# A minibinder against an ankyrin repeat protein

The target was an ankyrin repeat protein from Pseudomonadota, or possibly one domain of it: MRTDLCLALMTDTDPDWYELRNALYAGDYDRSAALVASRPELIHLMNGIGETVLHFLAVENDQAAVAWLHSRGADVNTKNSFKEPVVFEVAALGYKELFLWLVTAGADPFTEGSDGQGIVDHLLEYDKDEMVDWVRSQVNGL

The starting binder had 68 residues: MIEKLEEIKENLKNMTHQERIDAGVELLEILIENPDDEEIREAAKEVIEEAMKYVAPGWVRELLKYLR

Structure prediction before any mutation:
Amino acid sequence: MRTDLCLALMTDTDPDWYELRNALYAGDYDRSAALVASRPELIHLMNGIGETVLHFLAVENDQAAVAWLHSRGADVNTKNSFKEPVVFEVAALGYKELFLWLVTAGADPFTEGSDGQGIVDHLLEYDKDEMVDWVRSQVNGL
Amino acid sequence: MIEKLEEIKENLKNMTHQERIDAGVELLEILIENPDDEEIREAAKEVIEEAMKYVAPGWVRELLKYLR
Repeated sequence: MRTDLCLALMTDTDPDWYELRNALYAGDYDRSAALVASRPELIHLMNGIGETVLHFLAVENDQAAVAWLHSRGADVNTKNSFKEPVVFEVAALGYKELFLWLVTAGADPFTEGSDGQGIVDHLLEYDKDEMVDWVRSQVNGL
Repeated sequence: MIEKLEEIKENLKNMTHQERIDAGVELLEILIENPDDEEIREAAKEVIEEAMKYVAPGWVRELLKYLR
């Protein structure tokens, strides 16, 4: 069976997706605002693995850029092409401050990822036992 | 090809997210071009084990499916 990875890696990414990411990398919020104003749907475009710019920069632990994008309507509950929510990846990467910010901004820590797995099962699959204990300490019911 | 896989493995910690995406594409291309090479497949598993620290789980899981 052909994997979703092969299909995702064959998909071209819109050049404006890279332009927005690069502007936010540089902290150039004037340019970022101009890009979004000229093309509002840009904040919803995905790269070849199904990441919006917000999702991509969350994996980079760039909380300022993530917050900026969210203030312009970017969705904190997106899932990549592998059905992995932003908040699962941030937890697995150990970005505690960004995780808490995301939950406060509306990211659902009880959402389901690949194969219906919750965040705890996701973390256990990647041997992130310390993060399992931590997320349970922060979010009742995990 | 083995040397390239070892290079990817050694550099994963210091890669940006985009570089890790690009490395995953390169790993997949190597596996597709060498489907029956057990030495390459074993080296790729070592890269994937290291990548589990830095790359989204679905990305890693899909590569593992290809190696079986």

## The site

Let us begin with where they met. The binder's helix 2 lay along target C6, L9, I49 and F56, with its H17 reaching target E51 and E60. Helix 4 covered target F82 and offered R61 to target S114 and E125. Between these helices, helix 3 and a short loop approached target Y126 and E84.

All structures and outcomes here were computed, with binding predicted from a model's rating of the interface and never measured. Each design put substitutions into the best binder so far and was compared with it.

## Helix 2 and the loops

The first design combined Q18N, M52L, Y54W and L63Q, and the predicted effect was strongly negative. Binder Q18 had hydrogen-bonded to target R21 and rested on F56, while binder M52 had leaned on target Y126. The shorter asparagine may have fallen out of reach, but with no reliable pose and four substitutions, the cause stayed open. We kept the starting design.

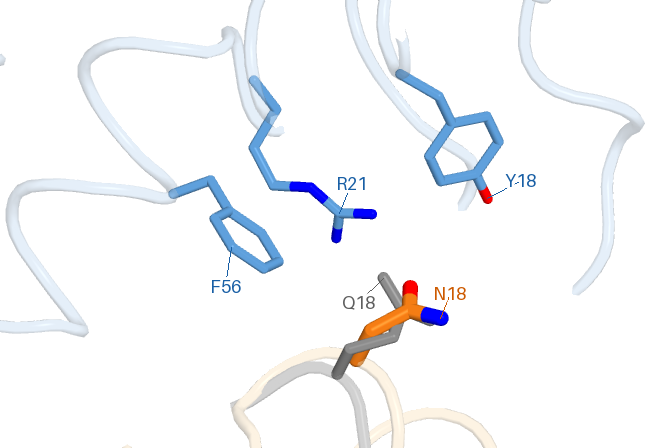
Q18N beside target Y18, R21 and F56, with the old side chain gray, the new one orange and target residues blue. Throughout, dashed lines are the polar contacts of just the one model drawn; the discussion ignores those that don't recur across predictions.

With T16N and P57G, the modelled interface improved. Position 16 only grazed target E60, before and after. The loop proline had brushed target E84 and Y126, whereas glycine made a backbone hydrogen bond to Y126, and binder A56 gained contacts with target L93 and H122. A more flexible loop may have settled more closely, though neither substitution was tested alone. Both were carried forward.

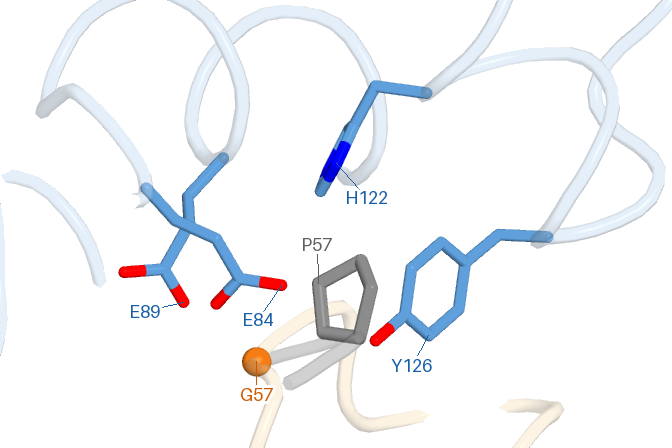
P57G with target E84, E89, H122 and Y126.

Next door, A56G was predicted to improve binding, and it was kept. Alanine's packing against target L93 and Y126 disappeared, but the backbone bond to H122 survived. Binder G57 lost its bond to target Y126, which binder V60 now touched, and binder R61 switched a salt bridge from target E84 to D115. Backbone freedom seemed to matter more here than a methyl group.

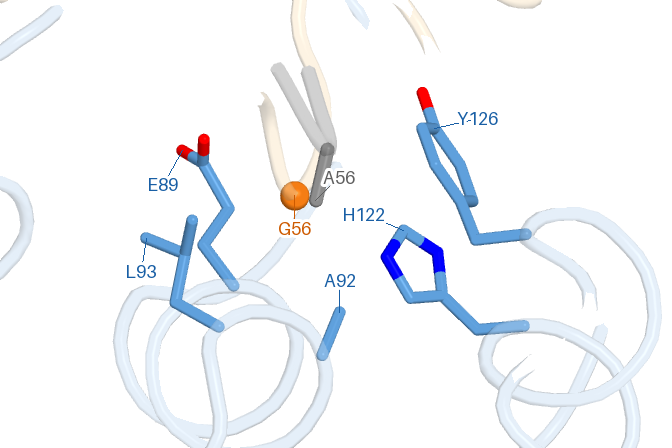
A56G with target A92, L93, H122 and Y126.

## The hydrophobic patch around target L9

L28I, on helix 2, was inferior by the score and was dropped. Leucine had rested on target L9, and isoleucine touched both L5 and L9, so the contacts did not explain the loss. Isoleucine's branch near the backbone may have suited the helix less well.

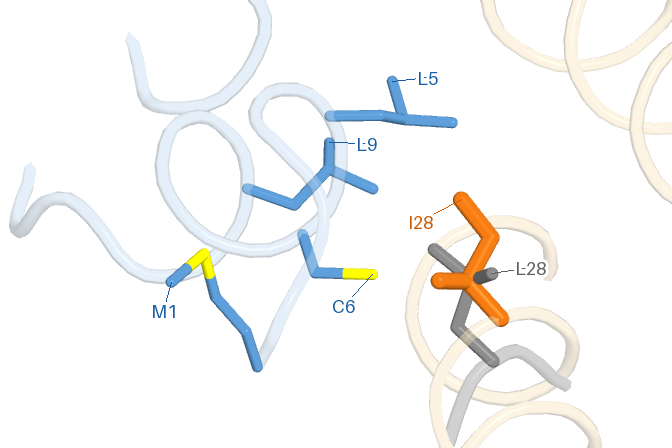
L28I with target L5, C6 and L9.

After W59M, on helix 4, predicted binding was essentially unchanged. Tryptophan had touched target L9, and methionine reached both L9 and F82. An aromatic ring was apparently dispensable here, but the best design so far retained it.

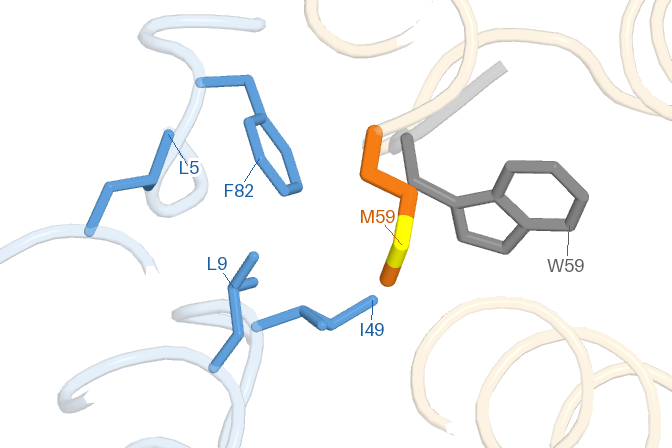
W59M with target L9, I49 and F82.

## Around the binder's H17

H17F was predicted to impair binding severely, and left no trustworthy pose. Histidine had hydrogen-bonded to target E51, packed against E51, F56, V59 and E60, and bonded to E60 through its backbone. Phenylalanine offers a ring without polar nitrogens, so it probably could not satisfy the glutamate. Histidine stayed.

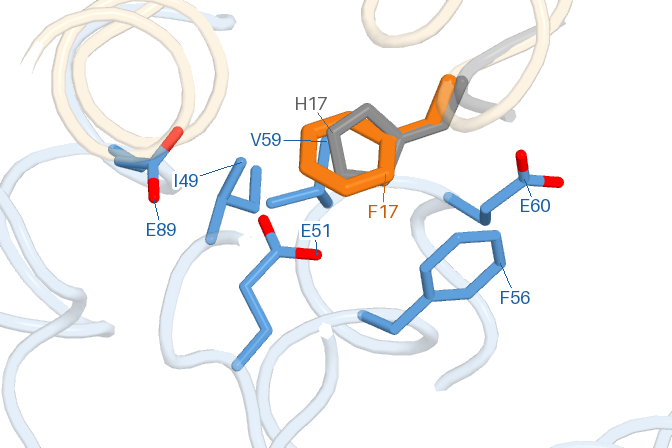
H17F overlaid on the earlier design's pose, with target E51, F56, V59 and E60.

Pairing H17L with L28G also made the modelled interface deteriorate sharply, with no dependable placement, and both were discarded. Leucine could not supply histidine's side-chain bond to target E51. Glycine removed the side chain resting on target L9 and tends to loosen helices. Either could have been responsible.

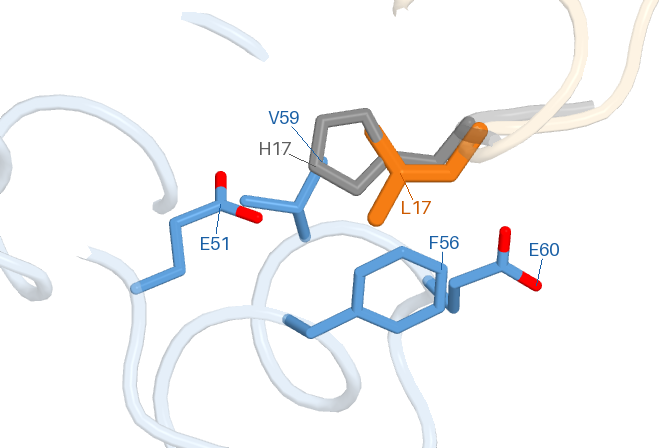
H17L overlaid on the earlier design's pose, with target E51, F56, V59 and E60.

## The loop and helix 4

For Q18A, K53N, G56W and Y66W together, predicted binding was greatly reduced. No convincing pose emerged, and none was kept. Alanine gave up the side chain that had bonded to target R21, tryptophan may have crowded the loop beside target H122, and position 66 lost the hydroxyl available to bond with target M1. Their shares could not be separated.

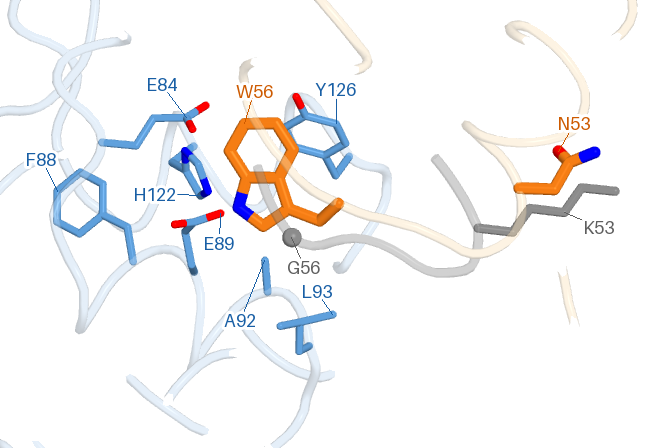
G56W and K53N with target E89, L93, H122 and Y126.

L31A, V55T, G56A and R61L had a negative predicted effect and were set aside. Binder A31 lost the contact with target M1, while position 55 remained marginal. Binder L61 packed against target E125 and Y126, but arginine's salt bridges to D115 and E125 and its bond to S114 were gone. Lost charge pairing probably contributed, as may undoing the favorable glycine at 56.

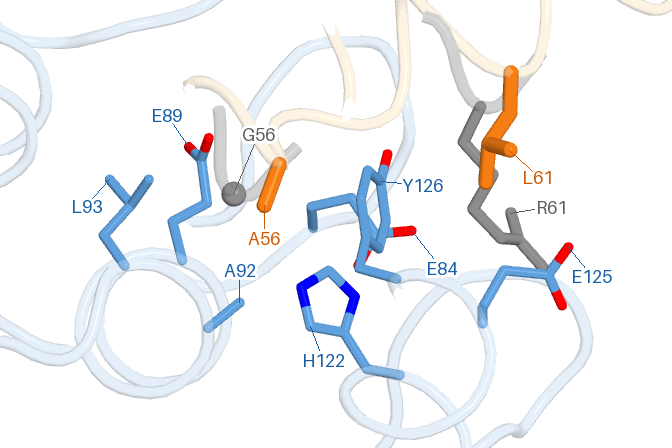
R61L and G56A with target E84, H122, E125 and Y126.

The design with K53E, G58A, E62R and K65L was far inferior by the score, could not be placed with confidence, and went no further. Binder G58 had made a backbone bond to target E84, binder E62 had rested on target F82, and binder K65 had paired with target D115. A stiffer loop or altered charges were plausible causes.

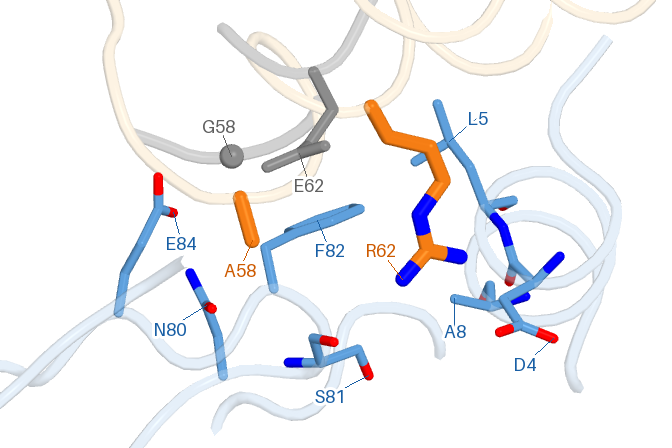
G58A and E62R overlaid on the earlier design's pose, with target L5, N80, F82 and E84.

Even the conservative K65R was predicted to impair binding, so lysine remained. Arginine kept the salt bridge to target D115 and added one to E125. But look at the neighbors: binder R61 lost target S114 and D115 while gaining E84, and binder V60 left target Y126. The new bridge may have come at the expense of the surrounding network.

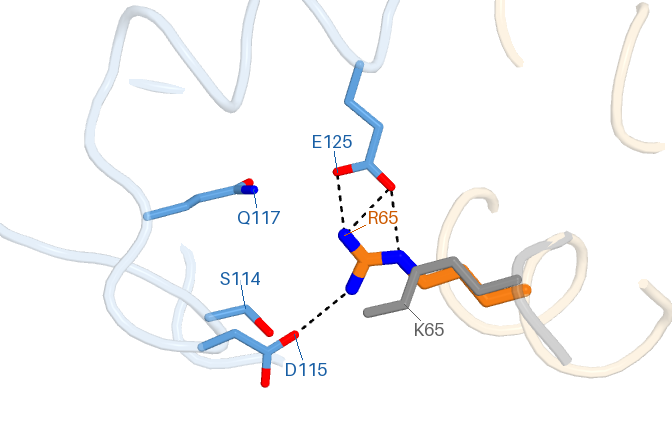
K65R with target S114, D115, Q117 and E125.

With N16L, V55I, R61W and E62K, the modelled interface deteriorated, and we kept none of them. Positions 16 and 55 stayed peripheral. Binder K62 held on to target F82 and gained a bond to S114. Binder W61 lay against target E125 and Y126 without arginine's salt bridges, again suggesting that packing was a poor replacement for charge there.

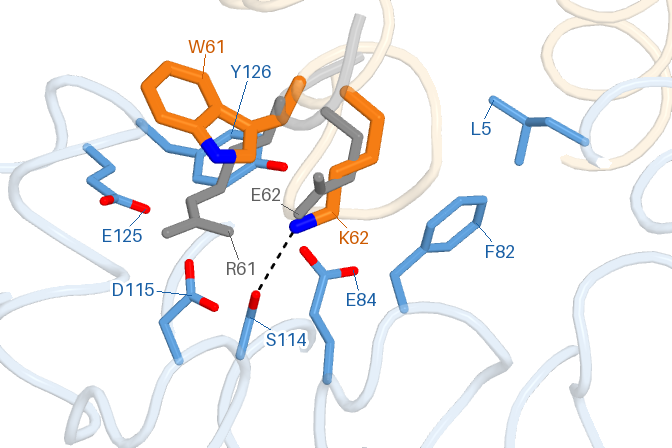
R61W and E62K with target F82, S114, D115, E125 and Y126.

H17K, V25I, E29V and R61Y reduced predicted binding drastically, gave no credible pose, and were dropped. Binder V25 and E29 had only skimmed the target. The likelier causes were losing histidine's fit beside target E51 and arginine's charge beside D115 and E125, although neither was isolated here.

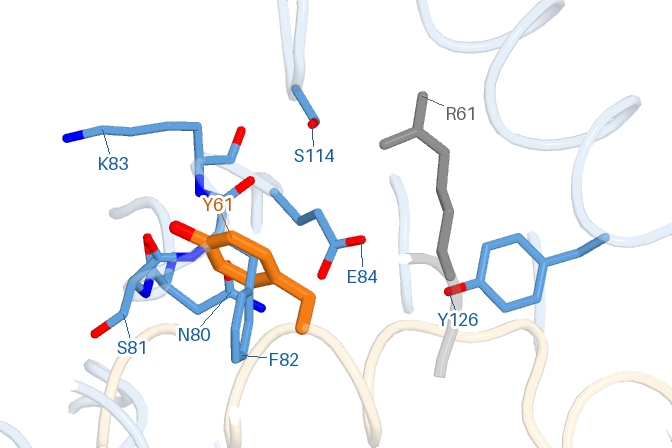
R61Y overlaid on the earlier design's pose, with target F82, E84, S114 and Y126.

## Around target E125 and Y126

The combination of M52K, W59M, V60T and R61K was superior by the score and became the best design so far. Binder K52 kept methionine's packing on target Y126, adding a salt bridge and a hydrogen bond to E125, the latter to its backbone. Binder T60 hydrogen-bonded to target Y126, where valine had only packed. Binder K61 traded target D115 and E125 for E84 and Q117 while retaining S114, and binder M59 moved from target L9 to I49 and F82.

The loop adjusted too: binder G57 bonded to target N80, and binder G58 switched from target E84 to Y126. Since W59M alone had been neutral, the polar substitutions looked the likelier contributors, though no single one could be credited.

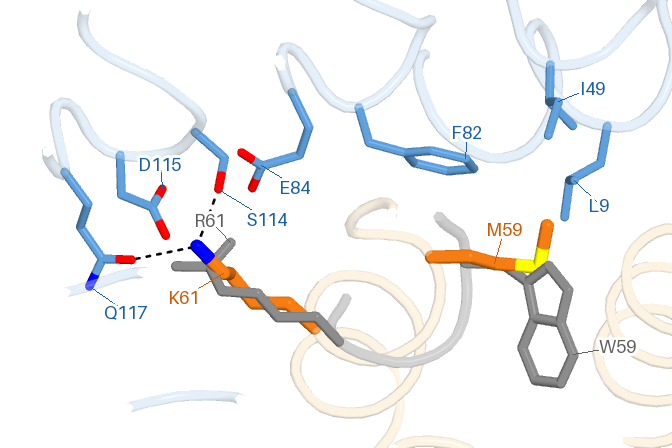
R61K and W59M with target I49, F82, E84, S114 and Q117.

G57A had a large negative predicted effect, so glycine stayed. The backbone bond at 57 moved from target N80 to Y126, binder G58 lost its own bond to Y126, and binder K52 lost its bond to the backbone of target E125. A single methyl group apparently disturbed a loop shape that glycine allowed.

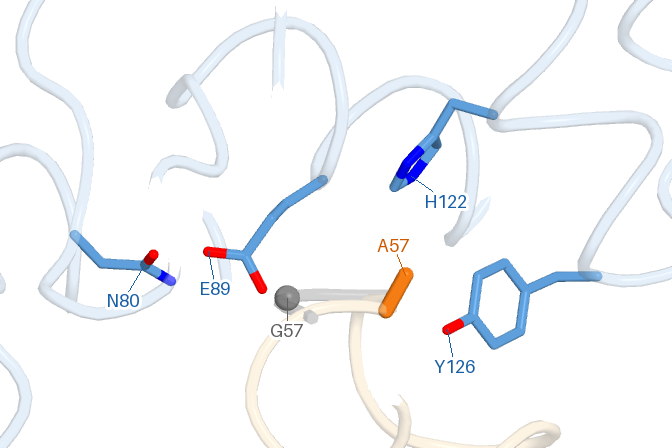
G57A with target N80, E89, H122 and Y126.

Under K52F, V55F, L63N and Y66F, the modelled interface deteriorated markedly, and none was adopted. Binder F52 still packed on target Y126 but lost both polar links to E125, and the loop's bonds shifted much as with G57A. The other three positions had little contact before or after. Losing lysine was a plausible cause, though not an isolated one.

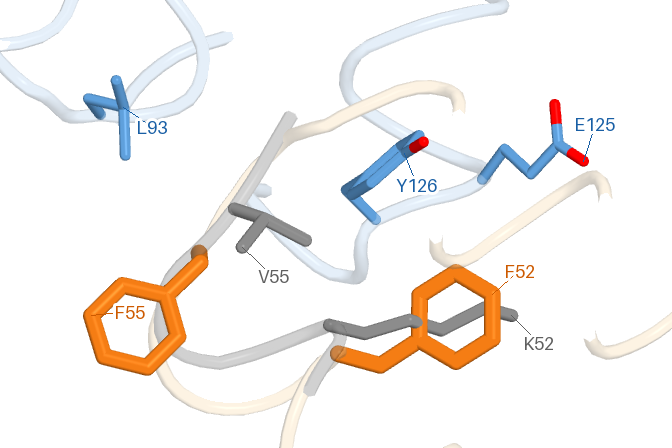
K52F and V55F with target L93, E125 and Y126.

## What this target wants

The best design overall carried T16N, M52K, A56G, P57G, W59M, V60T and R61K. Its interface was confidently modelled, and its predicted binding was far better than at the start: MIEKLEEIKENLKNMNHQERIDAGVELLEILIENPDDEEIREAAKEVIEEAKKYVGGGMTKELLKYLR

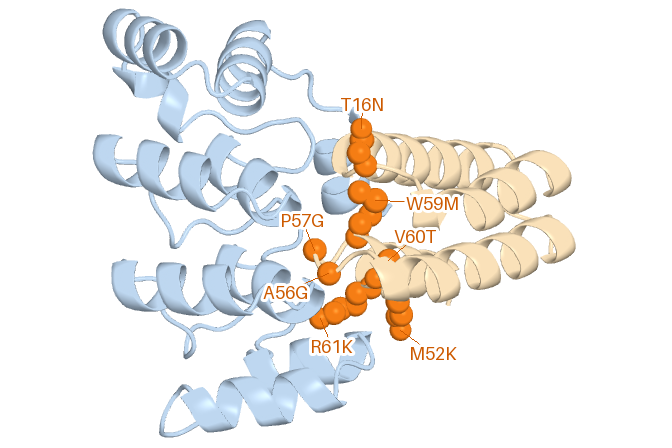
The final complex, with the target pale blue, the binder pale orange and side chains that differ from the start as orange spheres.

So what did the predictions favor? On helix 2, they favored histidine at 17 against target E51 and F56, with leucine at 28 on target L5 and L9. Binder Q18 kept its bond to target R21, and binder I21 and V25 supplied hydrophobic packing. The loop did best with glycines at 56 to 58, whose backbones bonded to target H122, N80 and Y126, although 58 was never tested alone.

Beside the acidic patch, the best design placed lysines at 52, 61 and 65 against target E125, E84 and D115, with threonine at 60 bonding to target Y126. Position 59 accepted either hydrophobic residue tried, and lay with binder E62 against target F82.

The predictions argued against replacing binder H17, adding side chains to the loop's glycines, or trading the positive charges for hydrophobic bulk, though that last lesson rested on combined substitutions. And as L28I and K65R showed, an extra contact did not by itself improve predicted binding.